The surface that the binder covers on this target, a DUF4157 domain-containing protein from Chloroflexota, is part helix and part loop. The helices present both charged and hydrophobic side chains, and the neighboring loops add a mix of polar and nonpolar ones.

The target sequence is: MQKNWIGNIPNANLKDYQRGRLYSAEEACLWGELEILSPKQVEDIIYKISQWAEINPPKLILEGNSIAYATADTICLPIPITRTMLFVAHEMSHVINYNGKNADHHGKYFAGTYLDVVKEFVAENTYYNLKKTFDFYKVKYFK

The starting binder, a helical minibinder of 84 residues, is: GYEEIEKKYNELYDEFMKVVNDAEMGSEEKIKLYEEYLKKANEIMDELLKLAPSDKVKLLVEKARELILSMQVMIILEKRKLAQ

Here is the predicted structure of the unmutated complex.
Amino acid sequence: MQKNWIGNIPNANLKDYQRGRLYSAEEACLWGELEILSPKQVEDIIYKISQWAEINPPKLILEGNSIAYATADTICLPIPITRTMLFVAHEMSHVINYNGKNADHHGKYFAGTYLDVVKEFVAENTYYNLKKTFDFYKVKYFK
Amino acid sequence: GYEEIEKKYNELYDEFMKVVNDAEMGSEEKIKLYEEYLKKANEIMDELLKLAPSDKVKLLVEKARELILSMQVMIILEKRKLAQ
């Protein structure tokens, strides 16, 4: 049931112990990256991140009264906040995580990937701020 | 209960998106409405956080979080338009 709602999410039964702390950390960094991307800008950055990560680009959904979500092959960015660079980086980190060996939702492998994506595609200053807030909120990250 | 809160959320979502998509409404009016919507969204979040945990409550909390953040960002962006 929950898998069908969200689509293809590997390891759905793993506990997501640090979701809340990661949530707090990223929210503290939101205010540095507020521009709302156009659909074309979103498509372009998803493609670039996918090439960098050596994965197939996910299907993009830009509509619906749902949360932002990602699966191994789908990304949904349904409302304006979800189309900022930081949120796109967050959801693409799920796509990368679910295509890798260590799919862990918001675990340490996700968090490490998220930092890498932010550093490469968002801004080096945003990367340092996110890493700082990860440390402050005790978010574990690999690498 | 959950159903009444979900109905409040869906109505607020629809109202917010109508204002977001209104190309003719001025920034001052949009900011005023977004601030009203933000108050309602925070009230919805407060009500949700009192419910017993379940998968559907957790999902609605996430939807409400994203809605609150969107409202906050839209207020900032409209204020920037006025400062120009």

Every structure and outcome here reflects how a structure prediction model sees the interface, and none comes from the lab. Each trial edits the template, meaning the best design so far. That is initially the starting binder, which the model cannot place on the target with confidence.

Trial 1 makes E66S+R80D in the binder's third helix, and the pair is computed to be unfavorable. One edit trades an acid for a small hydroxyl side chain, and the other reverses a charge. Neither design settles into a reliable pose, so contacts cannot explain the result. The template stays.

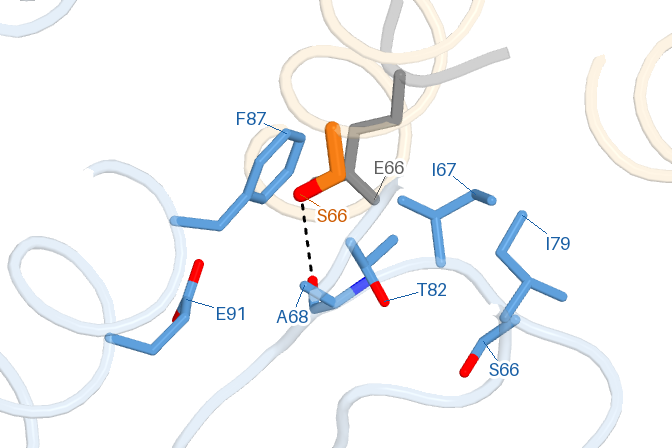
E66S, with the old side chain in gray, the new one in orange, and target residues including I67, A68 and F87 in blue. Throughout, dashed lines are the polar contacts of just the one model drawn; the text follows the consensus of the predictions, so the two can differ.

Trial 2, L59Y in the same helix, is expected to enhance affinity. The binder now takes up a definite position, with the tyrosine resting against target Q2 and I67. A broad aromatic ring plausibly gives this part of the target more to hold than leucine does. Y59 joins the template.

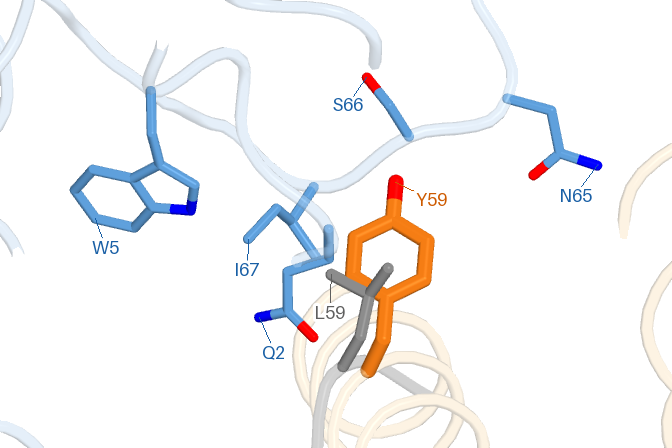
L59Y beside target Q2, W5 and I67.

In trial 3, R65V makes the design less likely to bind, by the model. The binder's arginine, midway along the third helix, lies against target E27 and forms a salt bridge with it. Valine has neither the reach nor the charge to do so, and the pose becomes uncertain. R65 is kept.

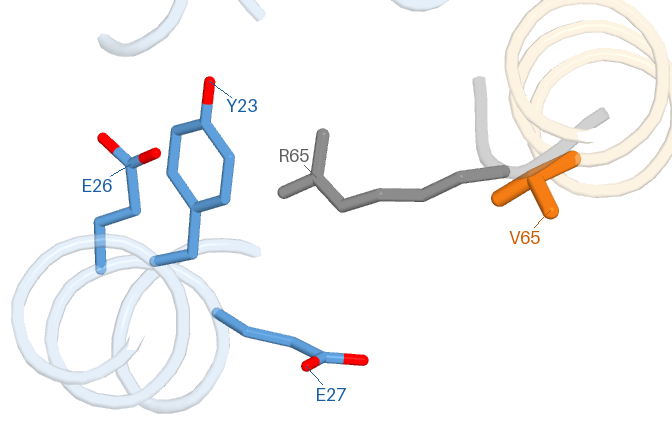
R65V with target Y23, E26 and E27.

Trial 4 puts Y13H into the first helix, giving what is expected to be a stronger binder. The tyrosine donates a hydrogen bond to the backbone of target G64 and touches target N65 and I79. Histidine keeps only the N65 contact, and binder Y9 also loses its hydrogen bond to that residue. However, binder M17 now meets target I79, and binder L69 meets target I81. The smaller ring may let these hydrophobic surfaces come together. H13 is carried forward.

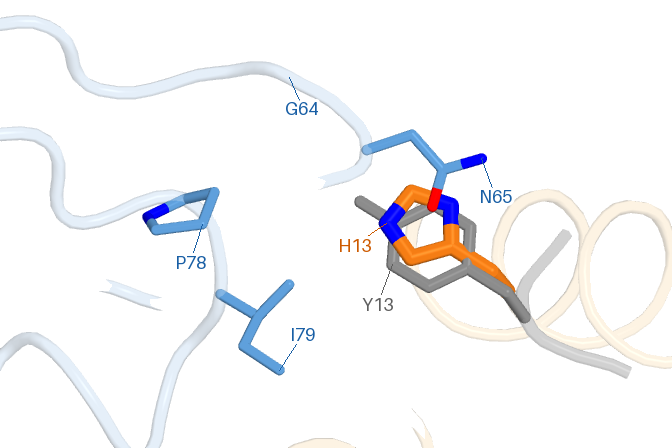
Y13H near target G64, N65 and I79.

Trial 5 is L77V, late in the third helix, and it is computed to be strongly unfavorable. Leucine leans on target I36, whereas the valine variant has no dependable pose. Valine is shorter and branches at its beta carbon, which suits helices poorly, so lost reach or local strain could be responsible. The edit is dropped.

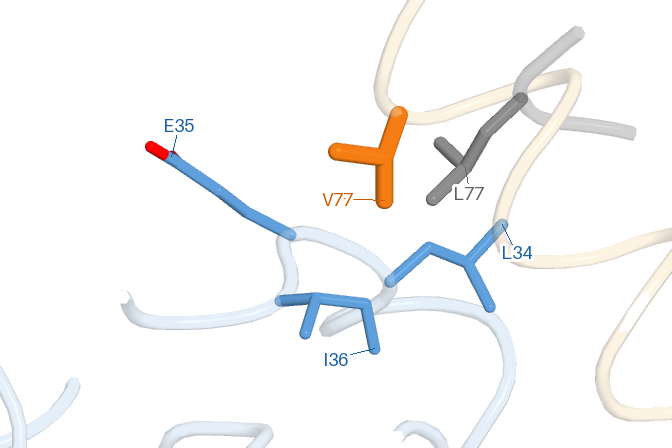
L77V alongside target L34, E35 and I36.

With I76V in trial 6, the design is far less likely to bind, by the model. The binder's isoleucine sits against target W31 and L34, and removing a single methyl group leaves the model unsure where the binder goes. Both residues are beta-branched, so lost hydrophobic reach is the likelier cause. I76 remains.

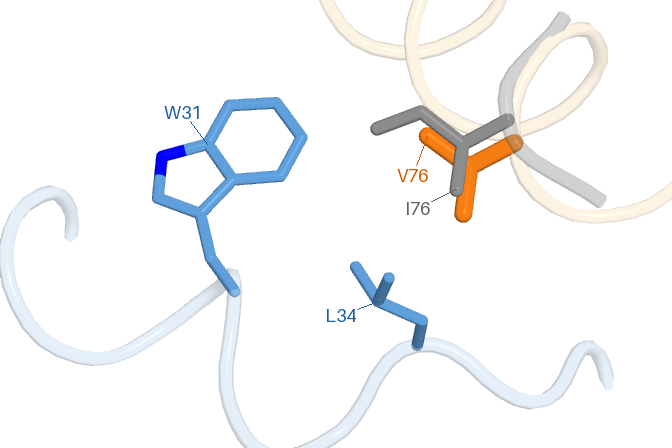
I76V, laid onto the template's pose, with target W31 and L34.

Trial 7 tries R65F, which is expected to reduce affinity sharply. The salt bridge to target E27 disappears, along with any well-defined pose. Phenylalanine is much larger than the valine tried earlier, which suggests that bulk cannot stand in for a charged partner to this glutamate. The template is unchanged.

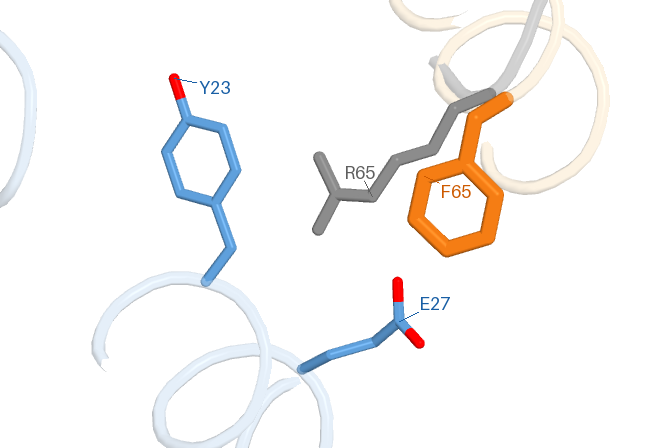
R65F, overlaid on the template's pose, near target Y23 and E27.

For trial 8 the edit is E62M in the third helix, and it is computed to be favorable. Glutamate forms a salt bridge with target R19, while methionine instead packs against target I67. Farther along, binder V73 loses touch with target I36. Exposed salt bridges often contribute little because both charges must shed water, so a hydrophobic contact may be the better bargain in this template. M62 is adopted.

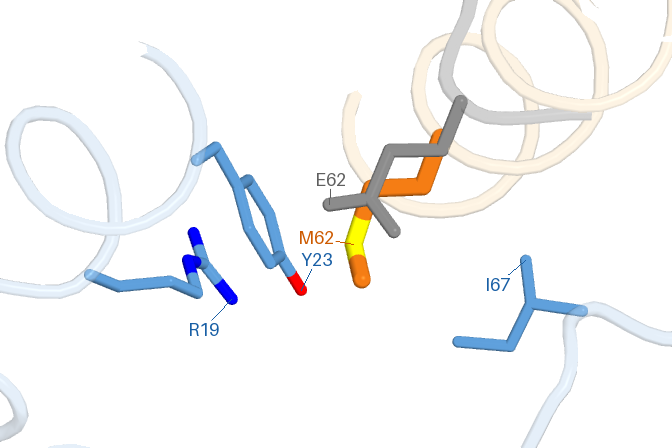
E62M among target R19, Y23 and I67.

Trial 9, V73L, yields a design that is more likely to bind, by the model. The binder's valine contacts target W31, L34 and I81. Leucine keeps these and extends to target I36 and P80, apparently filling the hydrophobic patch more completely. Two contacts lapse elsewhere, binder K63 with target S66 and binder I76 with target L34. L73 enters the template.

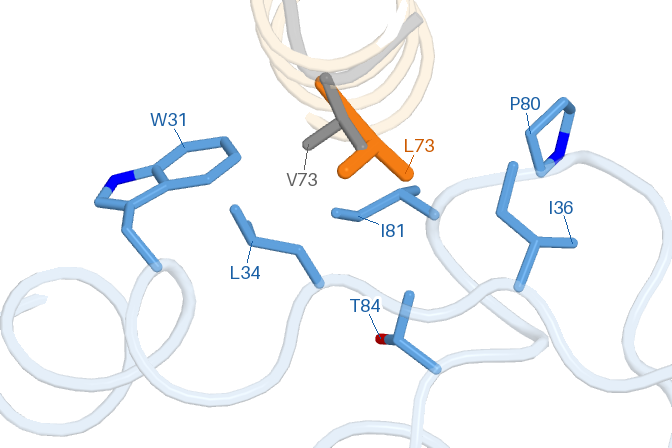
V73L with target W31, L34, I36, P80 and I81.

Trial 10 introduces E66D, and the result is expected to be a much weaker binder. Glutamate hydrogen-bonds to the backbone of target A68 and packs against target I67, A68 and F87. Aspartate preserves the charge and the hydrogen bond but loses the packing, and a new contact between binder K63 and target S66 does not compensate. The extra methylene seems to matter, in keeping with the poor showing of the pair containing E66S. E66 stays.

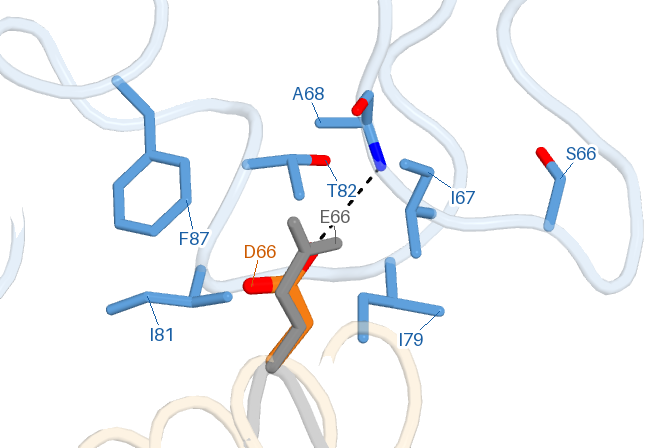
E66D next to target I67, A68 and F87.

Trial 11 combines K58H+S70W, both in the third helix, and is computed to be highly unfavorable. The lysine has no consistent partner, and histidine only grazes target R19. The serine nestles against target I81 and hydrogen-bonds to its backbone. Tryptophan spreads over target I79, P80 and I81 but gives up that bond. The pose shifts, separating binder N10 from target N65 and binder M17 from target I79 and P80. Crowding by tryptophan is a reasonable guess, although the edits are not tested separately. Neither is kept.

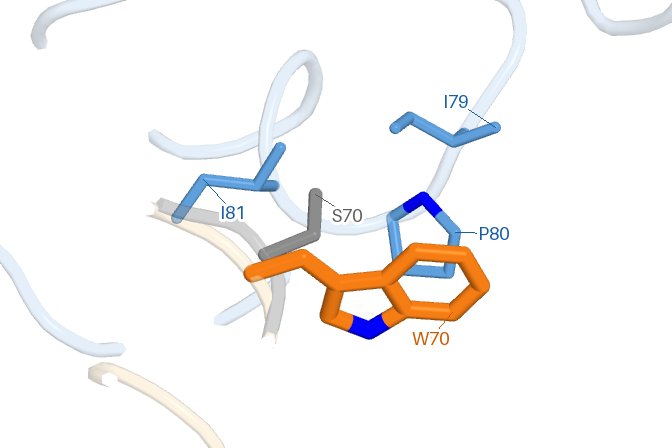
S70W against target I79, P80 and I81.

In trial 12, L67F+L73F is expected to reduce affinity greatly. Binder L67 only brushes target I79, while binder L73 is surrounded by target W31, L34, I36, P80 and I81. With both phenylalanines present, no trustworthy pose emerges. A rigid ring may overfill the space at 73, but the edit at 67 could share the blame. Both leucines remain.

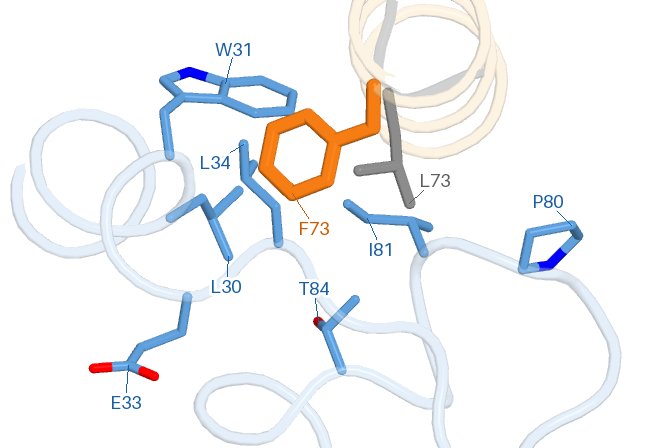
L73F, placed on the template's pose, among target W31, L34, P80 and I81.

Trial 13 makes R80K near the binder's C-terminus and is expected to leave affinity about the same. Arginine and lysine alike only skim target L34. Swapping one long, positive side chain for another at the rim probably changes little, and the template keeps R80.

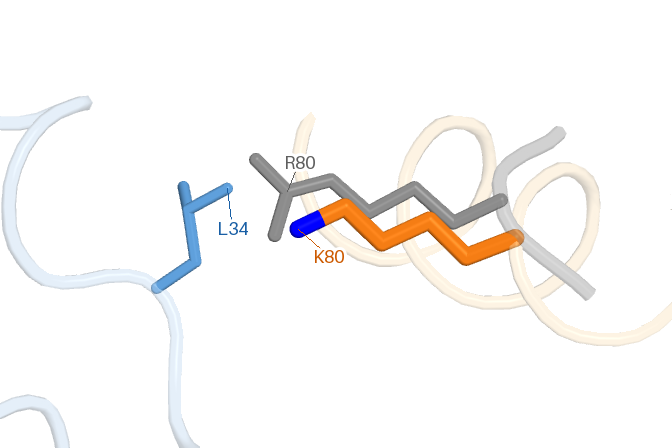
R80K beside target L34.

Trial 14, R65L, is computed to be very unfavorable. In the current template, the arginine packs against target Y23 and E27 and makes salt bridges with both E26 and E27. Leucine leaves the binder without a clear placement. Valine, phenylalanine and leucine differ in size and shape but all lack charge, which points to a need for positive charge here. R65 is retained.

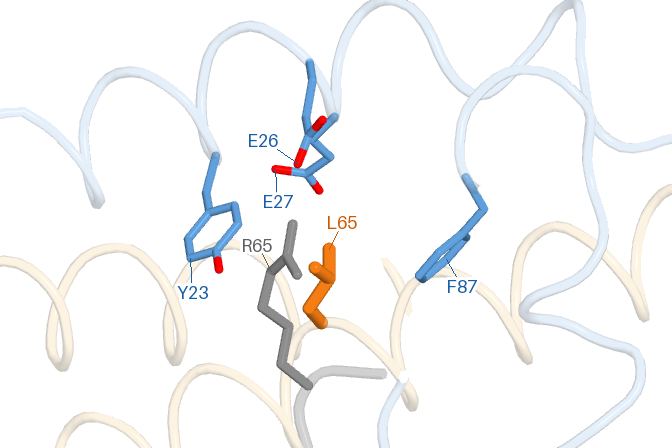
R65L with target Y23, E26, E27 and F87.

Trial 15 pairs M62E+R80K, and the design is about as likely to bind as the template, by the model. The restored glutamate regains its salt bridge to target R19 and this time also touches target I67, as methionine does. Binder K80 has no lasting partner, and binder K63 picks up target S66. Since R80K alone is neutral, methionine's earlier advantage seems to depend on context, perhaps fading once glutamate can also reach I67. The template holds.

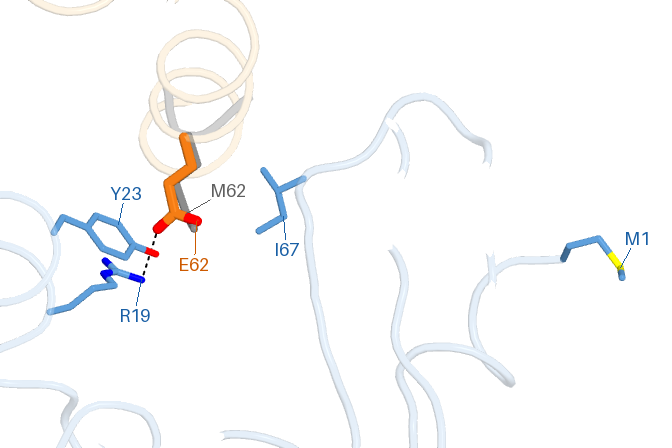
M62E near target R19, Y23 and I67.

Trial 16 brings K58E+L77Q, which is expected to enhance affinity. Where lysine has no steady partner, glutamate forms salt bridges with target K3 and R19. At the other end of the helix, glutamine exchanges leucine's contact with target I36 for a hydrogen bond to the backbone of target L34. Binder M62 moves from target I67 to Y23, while binder K63 gains target S66 and binder S70 gains target I79. Either edit could account for the improvement, and both are carried forward. Glutamine's fit here also suggests that valine's trouble at 77 is one of length or shape.

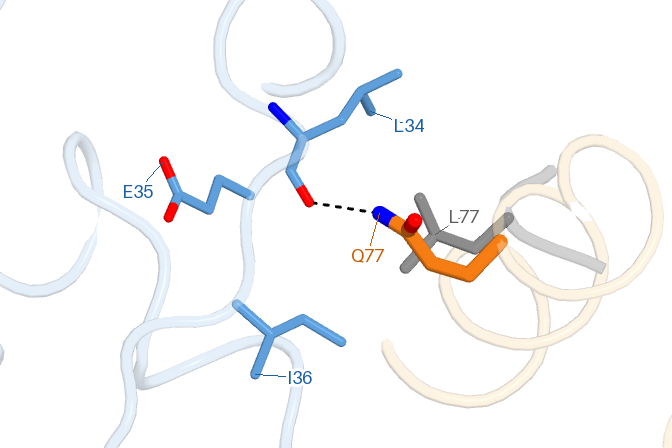
L77Q beside target L34, E35 and I36.

With M17R in the first helix, trial 17 is expected to give a far weaker binder. Methionine covers target I79 and P80, whereas arginine turns to hydrogen-bond with target N65. Binder N10 and K63 lose interactions with that asparagine, and binder V20 leaves target P80. New packing by binder R65, E66 and L69, on target Y23, A68 and F87 respectively, does not make up for this. The charged side chain seems to abandon a hydrophobic patch and compete for an occupied polar site. M17 stays.

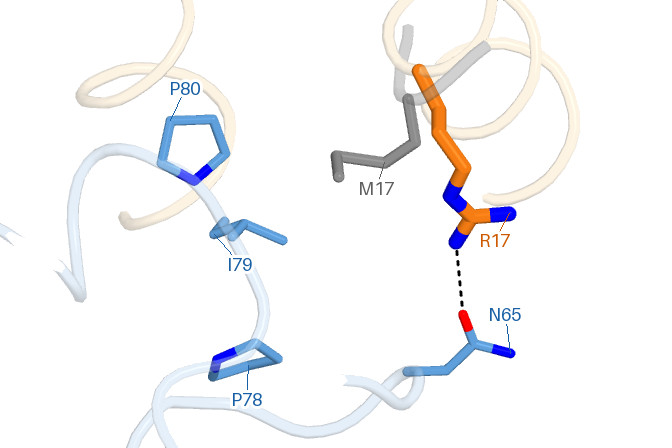
M17R with target N65, I79 and P80.

Trial 18 is L69I in the third helix, and it leaves the design much less likely to bind, by the model. Leucine spans target L30, W31 and I81, but isoleucine reaches only I81. Binder E58, K63 and E66 also lose interactions with target R19, N65 and F87, respectively, despite gains for binder H13, F16 and M62 with target G64, P80 and I67. The two side chains are isomers, so the position of the branch is the probable cause. L69 is kept.

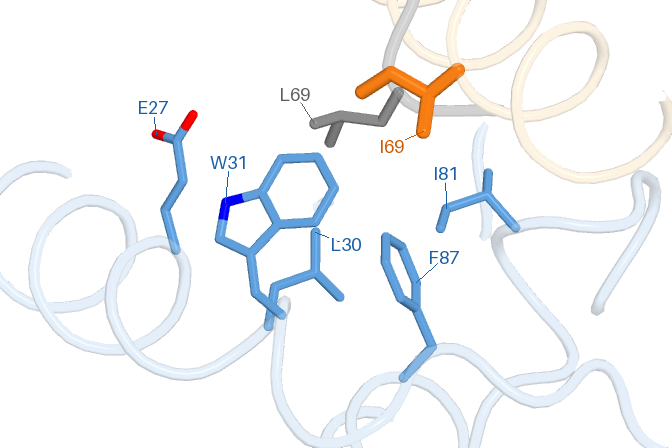
L69I among target L30, W31, I81 and F87.

The best design overall is the template from trial 16, carrying Y13H+K58E+L59Y+E62M+V73L+L77Q. It has a confidently predicted interface and is expected to be a far stronger binder than the start.

Its sequence is: GYEEIEKKYNELHDEFMKVVNDAEMGSEEKIKLYEEYLKKANEIMDELLKLAPSDKVEYLVMKARELILSMQLMIIQEKRKLAQ

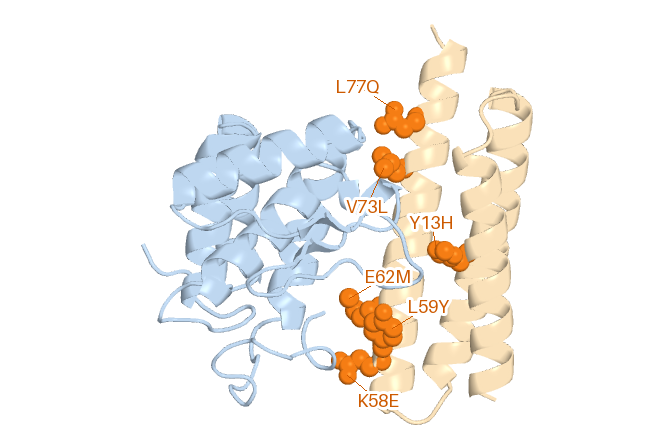
The whole final complex, with the target in pale blue, the binder in pale orange, and side chains that differ from the start as orange spheres.

On this target, the predictions favor a helix that lays well-fitted aliphatic side chains across target L30, W31, L34, I36, P80 and I81. That means leucine at binder positions 69 and 73 and isoleucine at 76, with M17 from the first helix covering target I79 and P80. They also favor tyrosine at binder position 59, which in the final design contacts target W5 and I67 and hydrogen-bonds to the I67 backbone, and histidine over tyrosine at 13, beside target N65.

Among the binder's polar residues, the model prefers arginine at 65 facing target E27, and a full-length glutamate at 66 reaching target F87 and the A68 backbone. A small serine at 70 appears to suit the I81 backbone. E58, opposite target K3 and R19, and Q77, at the L34 backbone, are supported as a pair. Position 62 accepts methionine or glutamate once L73 is present, and 80 accepts arginine or lysine.

The changes to avoid, by these predictions, are a hydrophobic residue at binder position 65, arginine at 17, a shorter side chain at 66 or 76, and beta-branching at 69, 73 or 77. Large aromatics at 70 and 73 also look risky, though each appears only alongside another edit.